# Antibody Fv design against a bacterial DUF2007 domain-containing protein

Target, a bacterial DUF2007 domain-containing protein: MAFSLFRVKYVPVYTAFDVNRAWIVQEKLLCNGIKASIEVESCTQADLCASKASYSVCVPGNKANKAKELLDK

Starting Fv, with heavy (HC) and light (LC) chains each numbered sequentially: VH: QVQLVQSGAEVKKPGSSVKVSCKASGYTFNSLIIHWVRQAPGQGLEWIGYIVLKVGMTEYNQKFKDKATITADESTNTAYMELSSLRSEDTAVYYCARLRPSYLYWGQGTLVTVSS VL: DIQMTQSPSTLSASVGDRVTITCSASSSVVILHWYQQKPGKAPKLLIYTVSNLASGVPARFSGSGSGTEFTLTISSLQPDDFATYYCHQSNNSPYTFGQGTKVEVK

In silico complex, binder last:
Amino acid sequence: MAFSLFRVKYVPVYTAFDVNRAWIVQEKLLCNGIKASIEVESCTQADLCASKASYSVCVPGNKANKAKELLDK
Amino acid sequence: QVQLVQSGAEVKKPGSSVKVSCKASGYTFNSLIIHWVRQAPGQGLEWIGYIVLKVGMTEYNQKFKDKATITADESTNTAYMELSSLRSEDTAVYYCARLRPSYLYWGQGTLVTVSS
Amino acid sequence: DIQMTQSPSTLSASVGDRVTITCSASSSVVILHWYQQKPGKAPKLLIYTVSNLASGVPARFSGSGSGTEFTLTISSLQPDDFATYYCHQSNNSPYTFGQGTKVEVK
């Protein structure tokens, strides 16, 4: 019990370079009863990157498999 | 296009409860998420929570967890918010809203006035 | 919880002025909206997802920013623009608003 509460954190299940696409995916997950957030994932080599960000839709870890199944449909 | 029509204004005494309705009409998709937002007189907007009508999933701002209860009747596309143990601080306009990526729709607001 | 803080709380301006309102988030945000609200009315969407102009909104409104700092700009204030403005994040629950910025006539 303590480990699931303590270690439940959001994990990425979908990544896009278009924030509006990520938002649509977030909405789909919410509409299917899965809480979801969006995180910015910056390029790790900032001095070499074109400043293009990626956007990850994240869900609770215990919902990740269900979320991925919904998104594969 | 979704339209959100709310129930009319209410005047309540402290300690009572009130239930505000929000009916979604017009062209709708498979699922509907209705948010509730309040605005006390002269104050800013505060998010209360949402309900997913199809599945009944709710999420609340912790500030309102013991004040507000959000429910829905999917058959009538209606969301409800009940406010319990009303106090004068609960006087506000209460909005329902559809917050979608491409379209944002707000109900007209329901004024709840709590006075002795 | 992501707290949204706007600056300034109140801004006095004249028609024709360039108006800048800022919004600071307590952690990184990408789904950030701007609303206009006039007394007795529901909020009206101006800008969605940081910089996208909503349908029917005049081109004098623009949004910019990234990370935790965001700006709404009105390039040349018009009489219709005296109102209160709110930023709002929809990244994750709770979906918090800034406290608002009232733009009033000087």
């Amino acid at each position: 019990m303590a480990f699931s509460l303590f270690r439940v954190k959001y994990v990425p299940v979908y990544t896009a370079f278009d924030v509006n696409r990520a938002w649509i995916v977030q909405e789909k997950l919410l509409c299917n009863g899965i809480k979801a957030s969006i995180e910015v994932e910056s390029c790790t080599q900032a001095d070499l990157c074109a400043s293009k960000a990626s956007y990850s839709v994240c869900v609770p870890g215990n919902k990740a498999n269900k979320a991925k199944e919904l998104l594969d449909k | 296009q979704v339209q959100l029509v709310q129930s009319g204004a209410e005047v309540k005494k402290p300690g009572s409860s009130v239930k505000v309705s929000c009916k979604a009409s017009g062209y709708t998709f498979n699922s509907l998420i209705i948010h509730w937002v309040r605005q006390a007189p002269g104050q800013g907007l505060e998010w209360i929570g949402y309900i997913v009508l199809k599945v009944g999933m709710t999420e609340y701002n912790q500030k309102f967890k013991d004040k507000a209860t959000i429910t829905a009747d999917e058959s009538t596309n209606t969301a409800y918010m009940e406010l319990s143990s009303l106090r004068s601080e609960d006087t506000a306009v209460y909005y329902c809203a559809r917050l979608r990526p491409s379209y944002l729709y707000w109900g007209q607001g329901t004024l709840v006035t709590v006075s002795s | 919880d992501i707290q949204m803080t706007q600056s300034p709380s109140t801004l006095s301006a004249s028609v024709g002025d360039r108006v800048t309102i800022t919004c600071s988030a307590s952690s990184s945000v990408v789904i950030l909206h701007w609303y206009q609200q006039k007394p007795g009315k529901a909020p009206k969407l101006l800008i969605y997802t940081v910089s996208n102009l909503a349908s029917g909104v005049p081109a004098r409104f623009s949004g910019s920013g990234s990370g935790t700092e965001f700006t709404l700009t009105i390039s040349s204030l018009q009489p219709d623009d005296f109102a209160t403005y709110y930023c709002h994040q929809s990244n994750n629950s709770p979906y918090t608003f800034g406290q608002g910025t009232k733009v009033e006539v000087k």

All structures and binding changes here came from computational modelling, and none were measured.

## 1. HC V55I and LC N91D

HC V55 in CDR-H2 grazed target G33, while LC N91 in CDR-L3 hydrogen-bonded to target Q26 and the backbone of I38. Following both substitutions, the Fv was predicted to bind more weakly than the starting design, which remained the template. No reliable pose emerged. Aspartate lacks asparagine's side-chain hydrogen-bond donor, a possible cause that could not be separated from V55I.

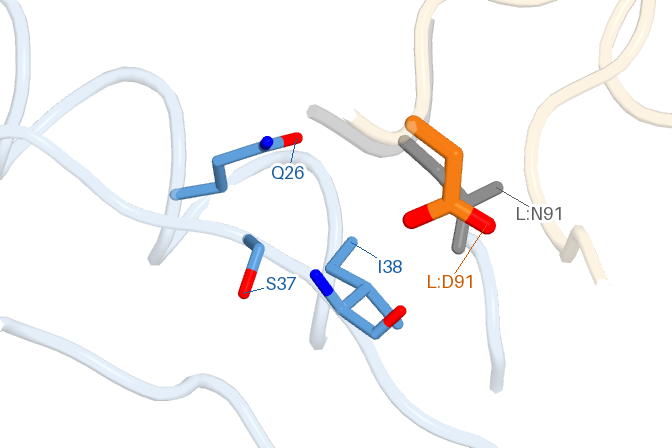
LC N91D, laid onto the earlier design's pose, is shown near target Q26, S37 and I38, with the old side chain gray, the new one orange and target residues blue. Here and below, any dashes link polar atoms that lie close in one sampled model; the text counts only contacts that most of the models share.

## 2. HC R100F and LC I31L

HC R100 in CDR-H3 brushed target W23 and E27, and LC I31 in CDR-L1 packed against W23 and I38. The pair made predicted binding stronger and entered the template. F100 now packed on W23 and E27, while L31 kept the isoleucine's partners. An aromatic ring plausibly suited the tryptophan-bearing helix, though this step did not isolate either substitution.

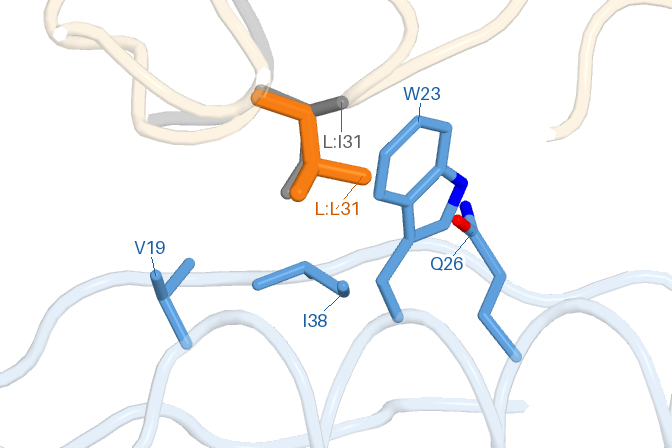
LC I31L is shown with target V19, W23, Q26 and I38.

## 3. HC T58L, R98S and F100L, and LC N52M

HC R98 formed a salt bridge with target E27, and HC F100 packed on W23 and E27. HC T58 and LC N52 lightly touched target K35 and N20, respectively. Compared with the template, the set was predicted to roughly preserve affinity, and it was not kept. The salt bridge vanished, L100 only skimmed W23, and LC N91 lost its main-chain hydrogen bonds to target Q26 and I38. L58 and M52 stayed marginal. The contacts did not explain why these losses cost so little.

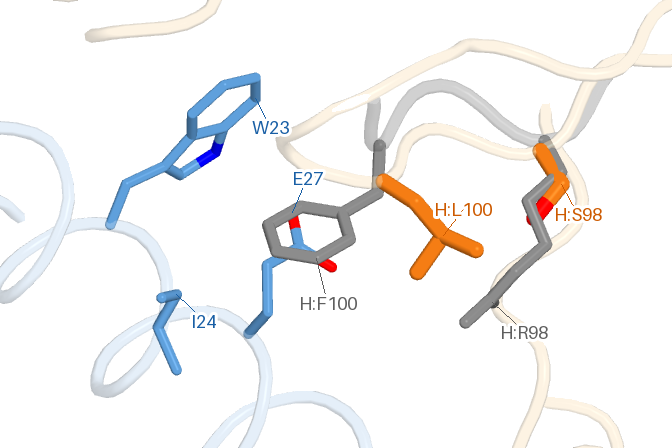
HC F100L and R98S are shown with target W23, I24 and E27.

## 4. LC H33Y

LC H33 in CDR-L1 rested against target W23. Following H33Y, the Fv was predicted to bind more weakly, so histidine stayed. Tyrosine still packed on W23, but LC N91 lost its main-chain hydrogen bonds to target Q26 and I38. The larger ring may have fitted less well, although the contacts gave no firm explanation.

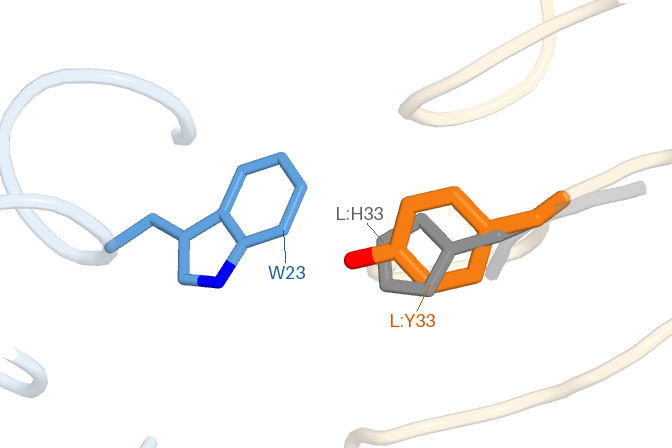
LC H33Y is shown beside target W23.

## 5. HC P101L

HC P101 in CDR-H3 packed on target W23. P101L made modelled binding stronger and was carried forward. Leucine reached target N20 and I24 as well as W23, probably covering more of the helix face than the compact proline ring could. LC N91 lost the same main-chain bonds as in steps 3 and 4, suggesting that they were dispensable.

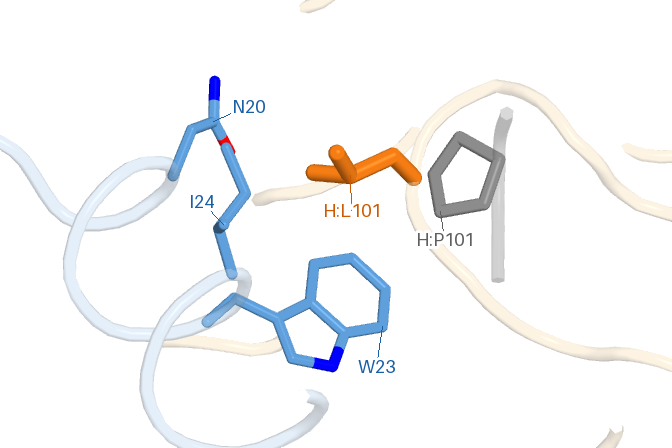
HC P101L is shown with target N20, W23 and I24.

## 6. HC Y50H

HC Y50 in CDR-H2 made glancing contact with target L30 and K35. Relative to the template, Y50H was predicted to reduce affinity and was dropped. Histidine held no steady target contact, and HC M57 lost its packing on target I34 and K35. The larger tyrosine may have helped seat the methionine against this loop.

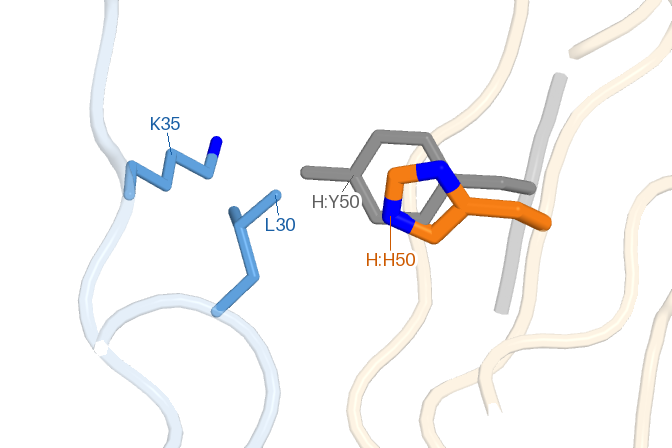
HC Y50H is shown with target L30 and K35.

## 7. HC V52M and LC S90T

HC V52 in CDR-H2 packed on target L30 and C31, and LC S90 in CDR-L3 grazed W23. Following these substitutions, the Fv was predicted to bind far more weakly, and neither was kept. The complex could not be modelled with confidence. Both side chains grew, so crowding was possible at either site.

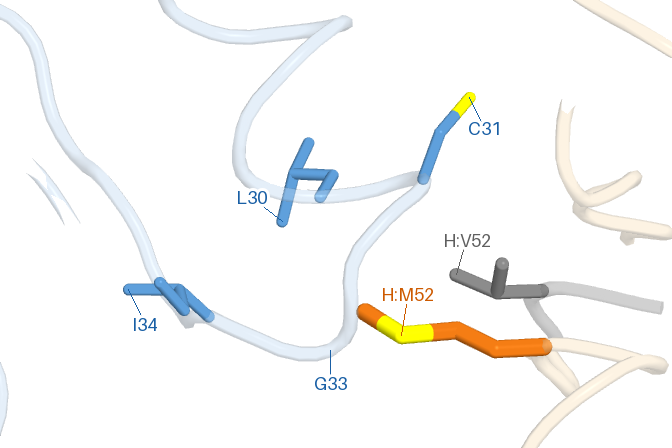
HC V52M is shown with target L30, C31, G33 and I34.

## 8. LC N91Q

The side chain of LC N91 hydrogen-bonded to the backbone of target I38. N91Q left predicted binding about the same, and the template kept asparagine. Glutamine made the same bond, suggesting that an amide of either length could serve this target strand.

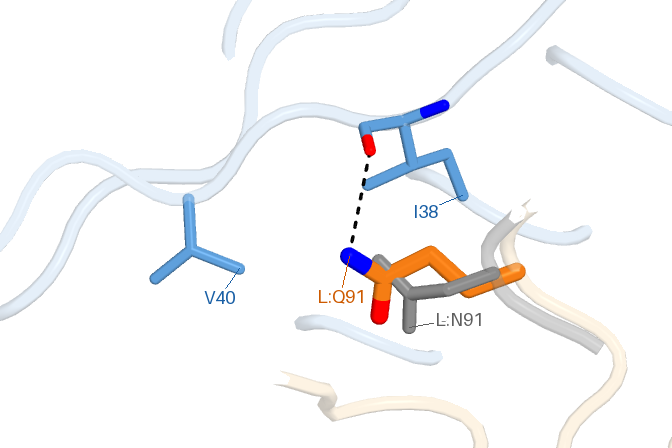
LC N91Q is shown with target I38 and V40.

## 9. HC L99T and F100M

In CDR-H3, L99 brushed target W23 and E27, while F100 packed on W23, I24 and E27. Against the template, the pair was predicted to reduce affinity and was discarded. T99 remained peripheral, and M100 had no steady target contact. The salt bridge from HC R98 to target E27 also went, as did HC L101's packing on N20. Losing the ring may have loosened the loop, though L99T could have contributed.

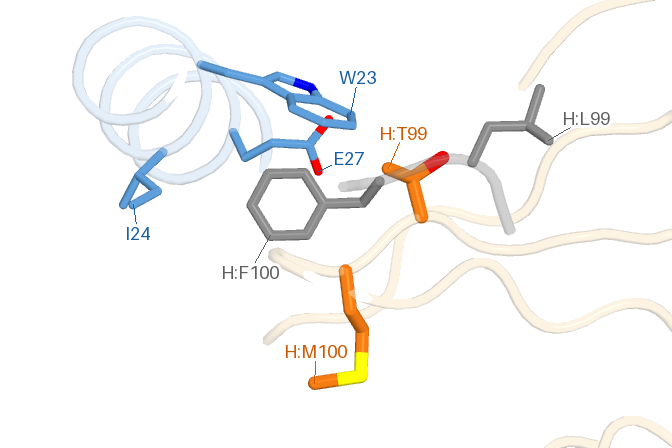
HC F100M and L99T are shown with target W23, I24 and E27.

## 10. HC F100R

This substitution restored the starting arginine where HC F100 lay against target W23, I24 and E27. With it, the Fv was predicted to bind more weakly, so phenylalanine stayed. Arginine merely grazed E27 despite their opposite charges. Packing appeared to matter more than positive charge here, supporting a role for R100F in step 2.

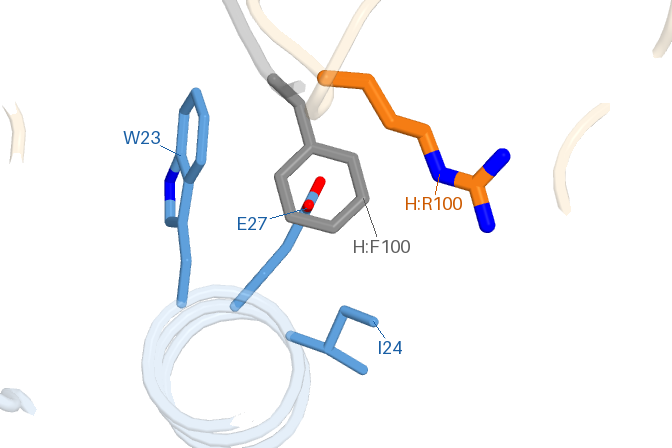
HC F100R is shown with target W23, I24 and E27.

## 11. LC L31S

LC L31 packed on both target W23 in the helix and I38 in the strand. L31S made computed binding far weaker and was rejected. No dependable pose was found. Small, polar serine probably could not fill the hydrophobic space that leucine or isoleucine had occupied.

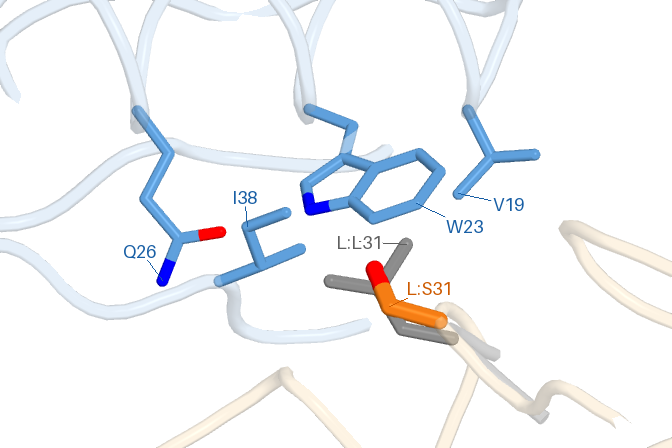
LC L31S is shown with target V19, W23, Q26 and I38.

## 12. LC Y48F

The framework residue LC Y48 lightly touched target N20 and W23. Compared with the template, Y48F was predicted to enhance affinity and was adopted. F48 only brushed N20, while elsewhere HC E59 regained a salt bridge with target K35. The local contacts did not explain the gain, though removing the hydroxyl may have let the Fv settle differently.

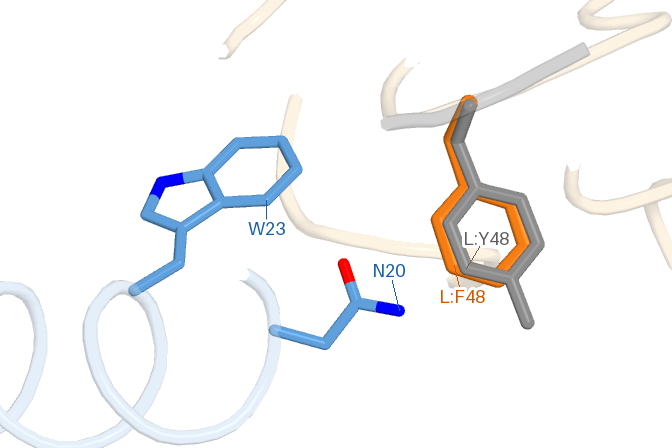
LC Y48F is shown with target N20 and W23.

## 13. HC V55I

HC V55 skimmed target C31 and G33. Following V55I alone, the Fv was predicted to bind more weakly, and valine was retained. Isoleucine brushed target L30, C31, N32 and G33 without packing firmly, and HC V52 lost its packing on L30. The extra bulk may have nudged CDR-H2 off the helix end.

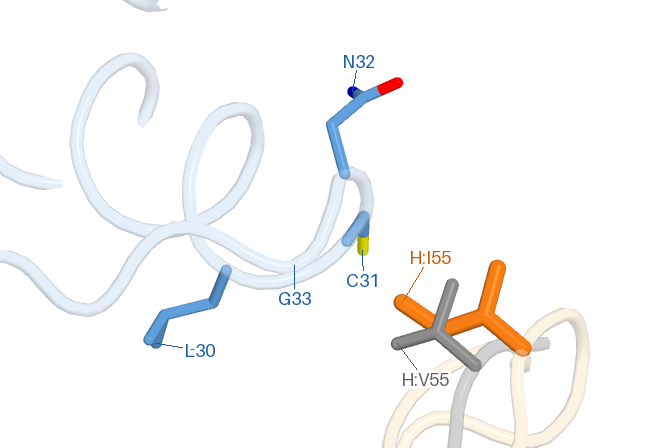
HC V55I is shown with target L30, C31, N32 and G33.

## 14. HC F100G and L101A

HC F100 and L101 together covered target N20, W23, I24 and E27. The substitutions made predicted binding weaker and were not kept. G100 hardly reached W23 and E27, while A101 lost N20, kept W23 and I24, and added a backbone hydrogen bond to E27.

Elsewhere, LC F48 gained packing on target W23, and LC S90 and N91 made backbone bonds to Q26. HC I33, V52 and T58 lost their hold on target E27, L30 and K35, respectively. The new contacts apparently could not offset the lost packing.

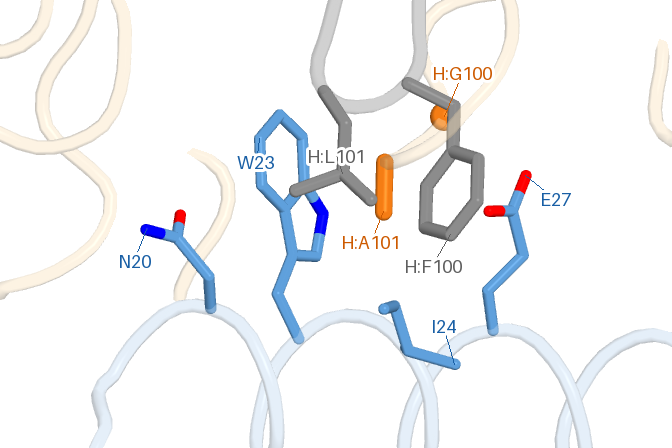
HC L101A and F100G are shown with target N20, W23, I24 and E27.

## 15. HC S31D, E59D and L101V, and LC L31Y

HC S31 in CDR-H1 packed on target C31, and HC E59 formed a salt bridge with K35. HC L101 covered target N20, W23 and I24, while LC L31 met W23 and I38. Relative to the template, the set was predicted to reduce affinity greatly and was dropped. It gave no trustworthy pose. Tyrosine may have overfilled the LC 31 site, or the shorter D59 and V101 may have lost reach, but no cause was isolated.

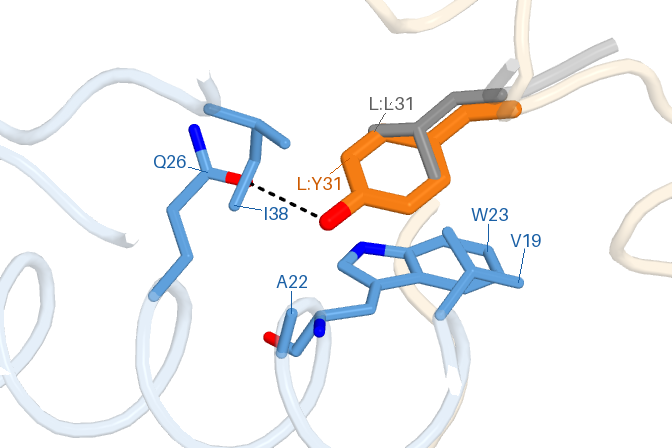
LC L31Y is shown with target V19, A22, W23, Q26 and I38.

## 16. HC M57I and F100D

HC M57 in CDR-H2 lay along target L30, G33, I34 and K35, and HC F100 packed on W23, I24 and E27. Following these substitutions, the Fv was predicted to bind far more weakly, leaving the template unchanged. I57 retained only G33. D100 lost W23 and I24 and sat against the like-charged E27, while contacts elsewhere shifted as in step 14. Charge repulsion and lost packing probably both contributed.

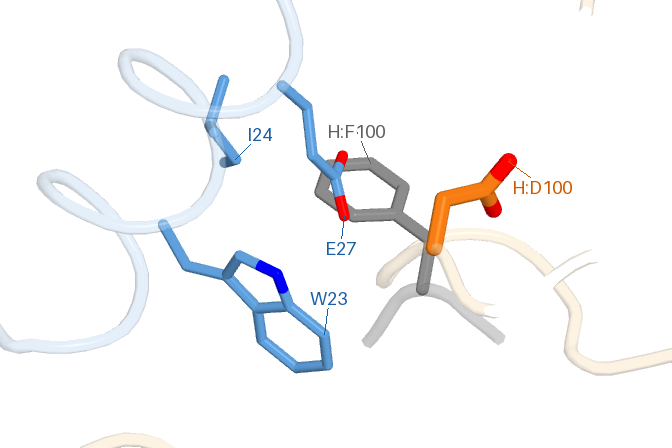
HC F100D is shown with target W23, I24 and E27.

## 17. HC V55I, S102N and L104D, and LC N92Y

HC V55 grazed target C31 and G33. HC S102 and L104 in CDR-H3 and LC N92 in CDR-L3 had no steady target contacts. Together the substitutions made predicted binding stronger, and all entered the template.

Y92 packed on target E39 and hydrogen-bonded to it, while N102 and D104 made no lasting contact. I55 behaved as in step 13, with HC V52 again losing target L30. Since V55I alone had been unfavorable, N92Y was the likeliest contributor, although indirect effects from CDR-H3 remained possible.

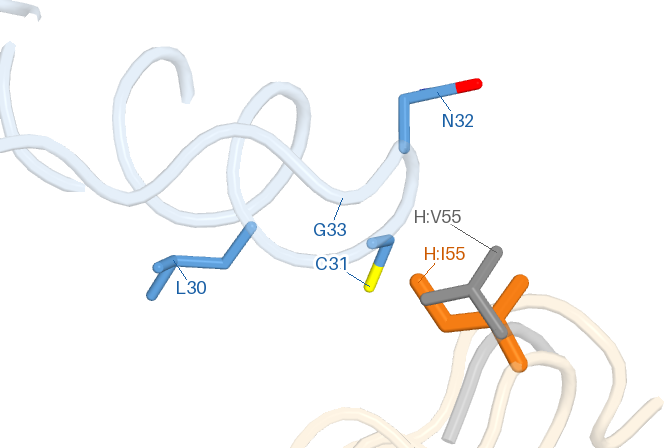
HC V55I is shown with target L30, C31, N32 and G33.

## 18. HC F100G

HC F100 still packed on target W23, I24 and E27. Compared with the template, F100G was predicted to reduce affinity and was not adopted. Glycine scarcely touched W23, and new packing of LC F48 on that residue apparently did not compensate. Losing the ring, perhaps along with added loop flexibility, was the likely cause.

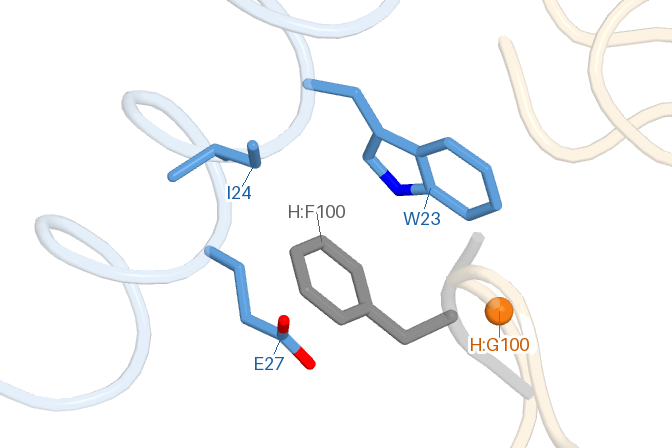
HC F100G is shown with target W23, I24 and E27.

## Final design and what the predictions favored

The best design came from step 17 and had a confidently modelled interface, with predicted binding far stronger than at the start. It carried HC V55I, R100F, P101L, S102N and L104D, and LC I31L, Y48F and N92Y.

Final sequence: VH: QVQLVQSGAEVKKPGSSVKVSCKASGYTFNSLIIHWVRQAPGQGLEWIGYIVLKIGMTEYNQKFKDKATITADESTNTAYMELSSLRSEDTAVYYCARLFLNYDYWGQGTLVTVSS VL: DIQMTQSPSTLSASVGDRVTITCSASSSVVLLHWYQQKPGKAPKLLIFTVSNLASGVPARFSGSGSGTEFTLTISSLQPDDFATYYCHQSNYSPYTFGQGTKVEVK

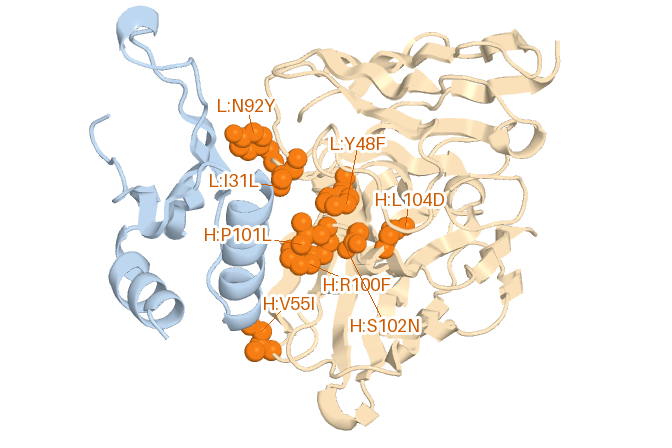
The whole final complex is shown with the target pale blue, the binder pale orange and side chains that differ from the start as orange spheres.

The predictions favored hydrophobic coverage of the target helix around W23, using an aromatic ring at HC 100 and leucine at HC 101. A medium aliphatic residue suited LC 31, between target W23 and I38. Histidine was preferred to tyrosine at LC 33, and phenylalanine to tyrosine at LC 48.

Near target L30, C31 and the adjoining loop, the favored design kept HC I33, V52 and M57, with tyrosine at HC 50. Along the target strand, an amide at LC 91 bonded to the I38 backbone, and LC Y92 engaged E39. HC R98 and E59 paired with target E27 and K35, although the R98 salt bridge was lost in one variant with little predicted cost.

The predictions argued against serine at LC 31, glycine or arginine at HC 100, and HC V55I on its own. An acid facing target E27 and added bulk at HC 52 or LC 90 also looked unfavorable, though these were tested only in combination.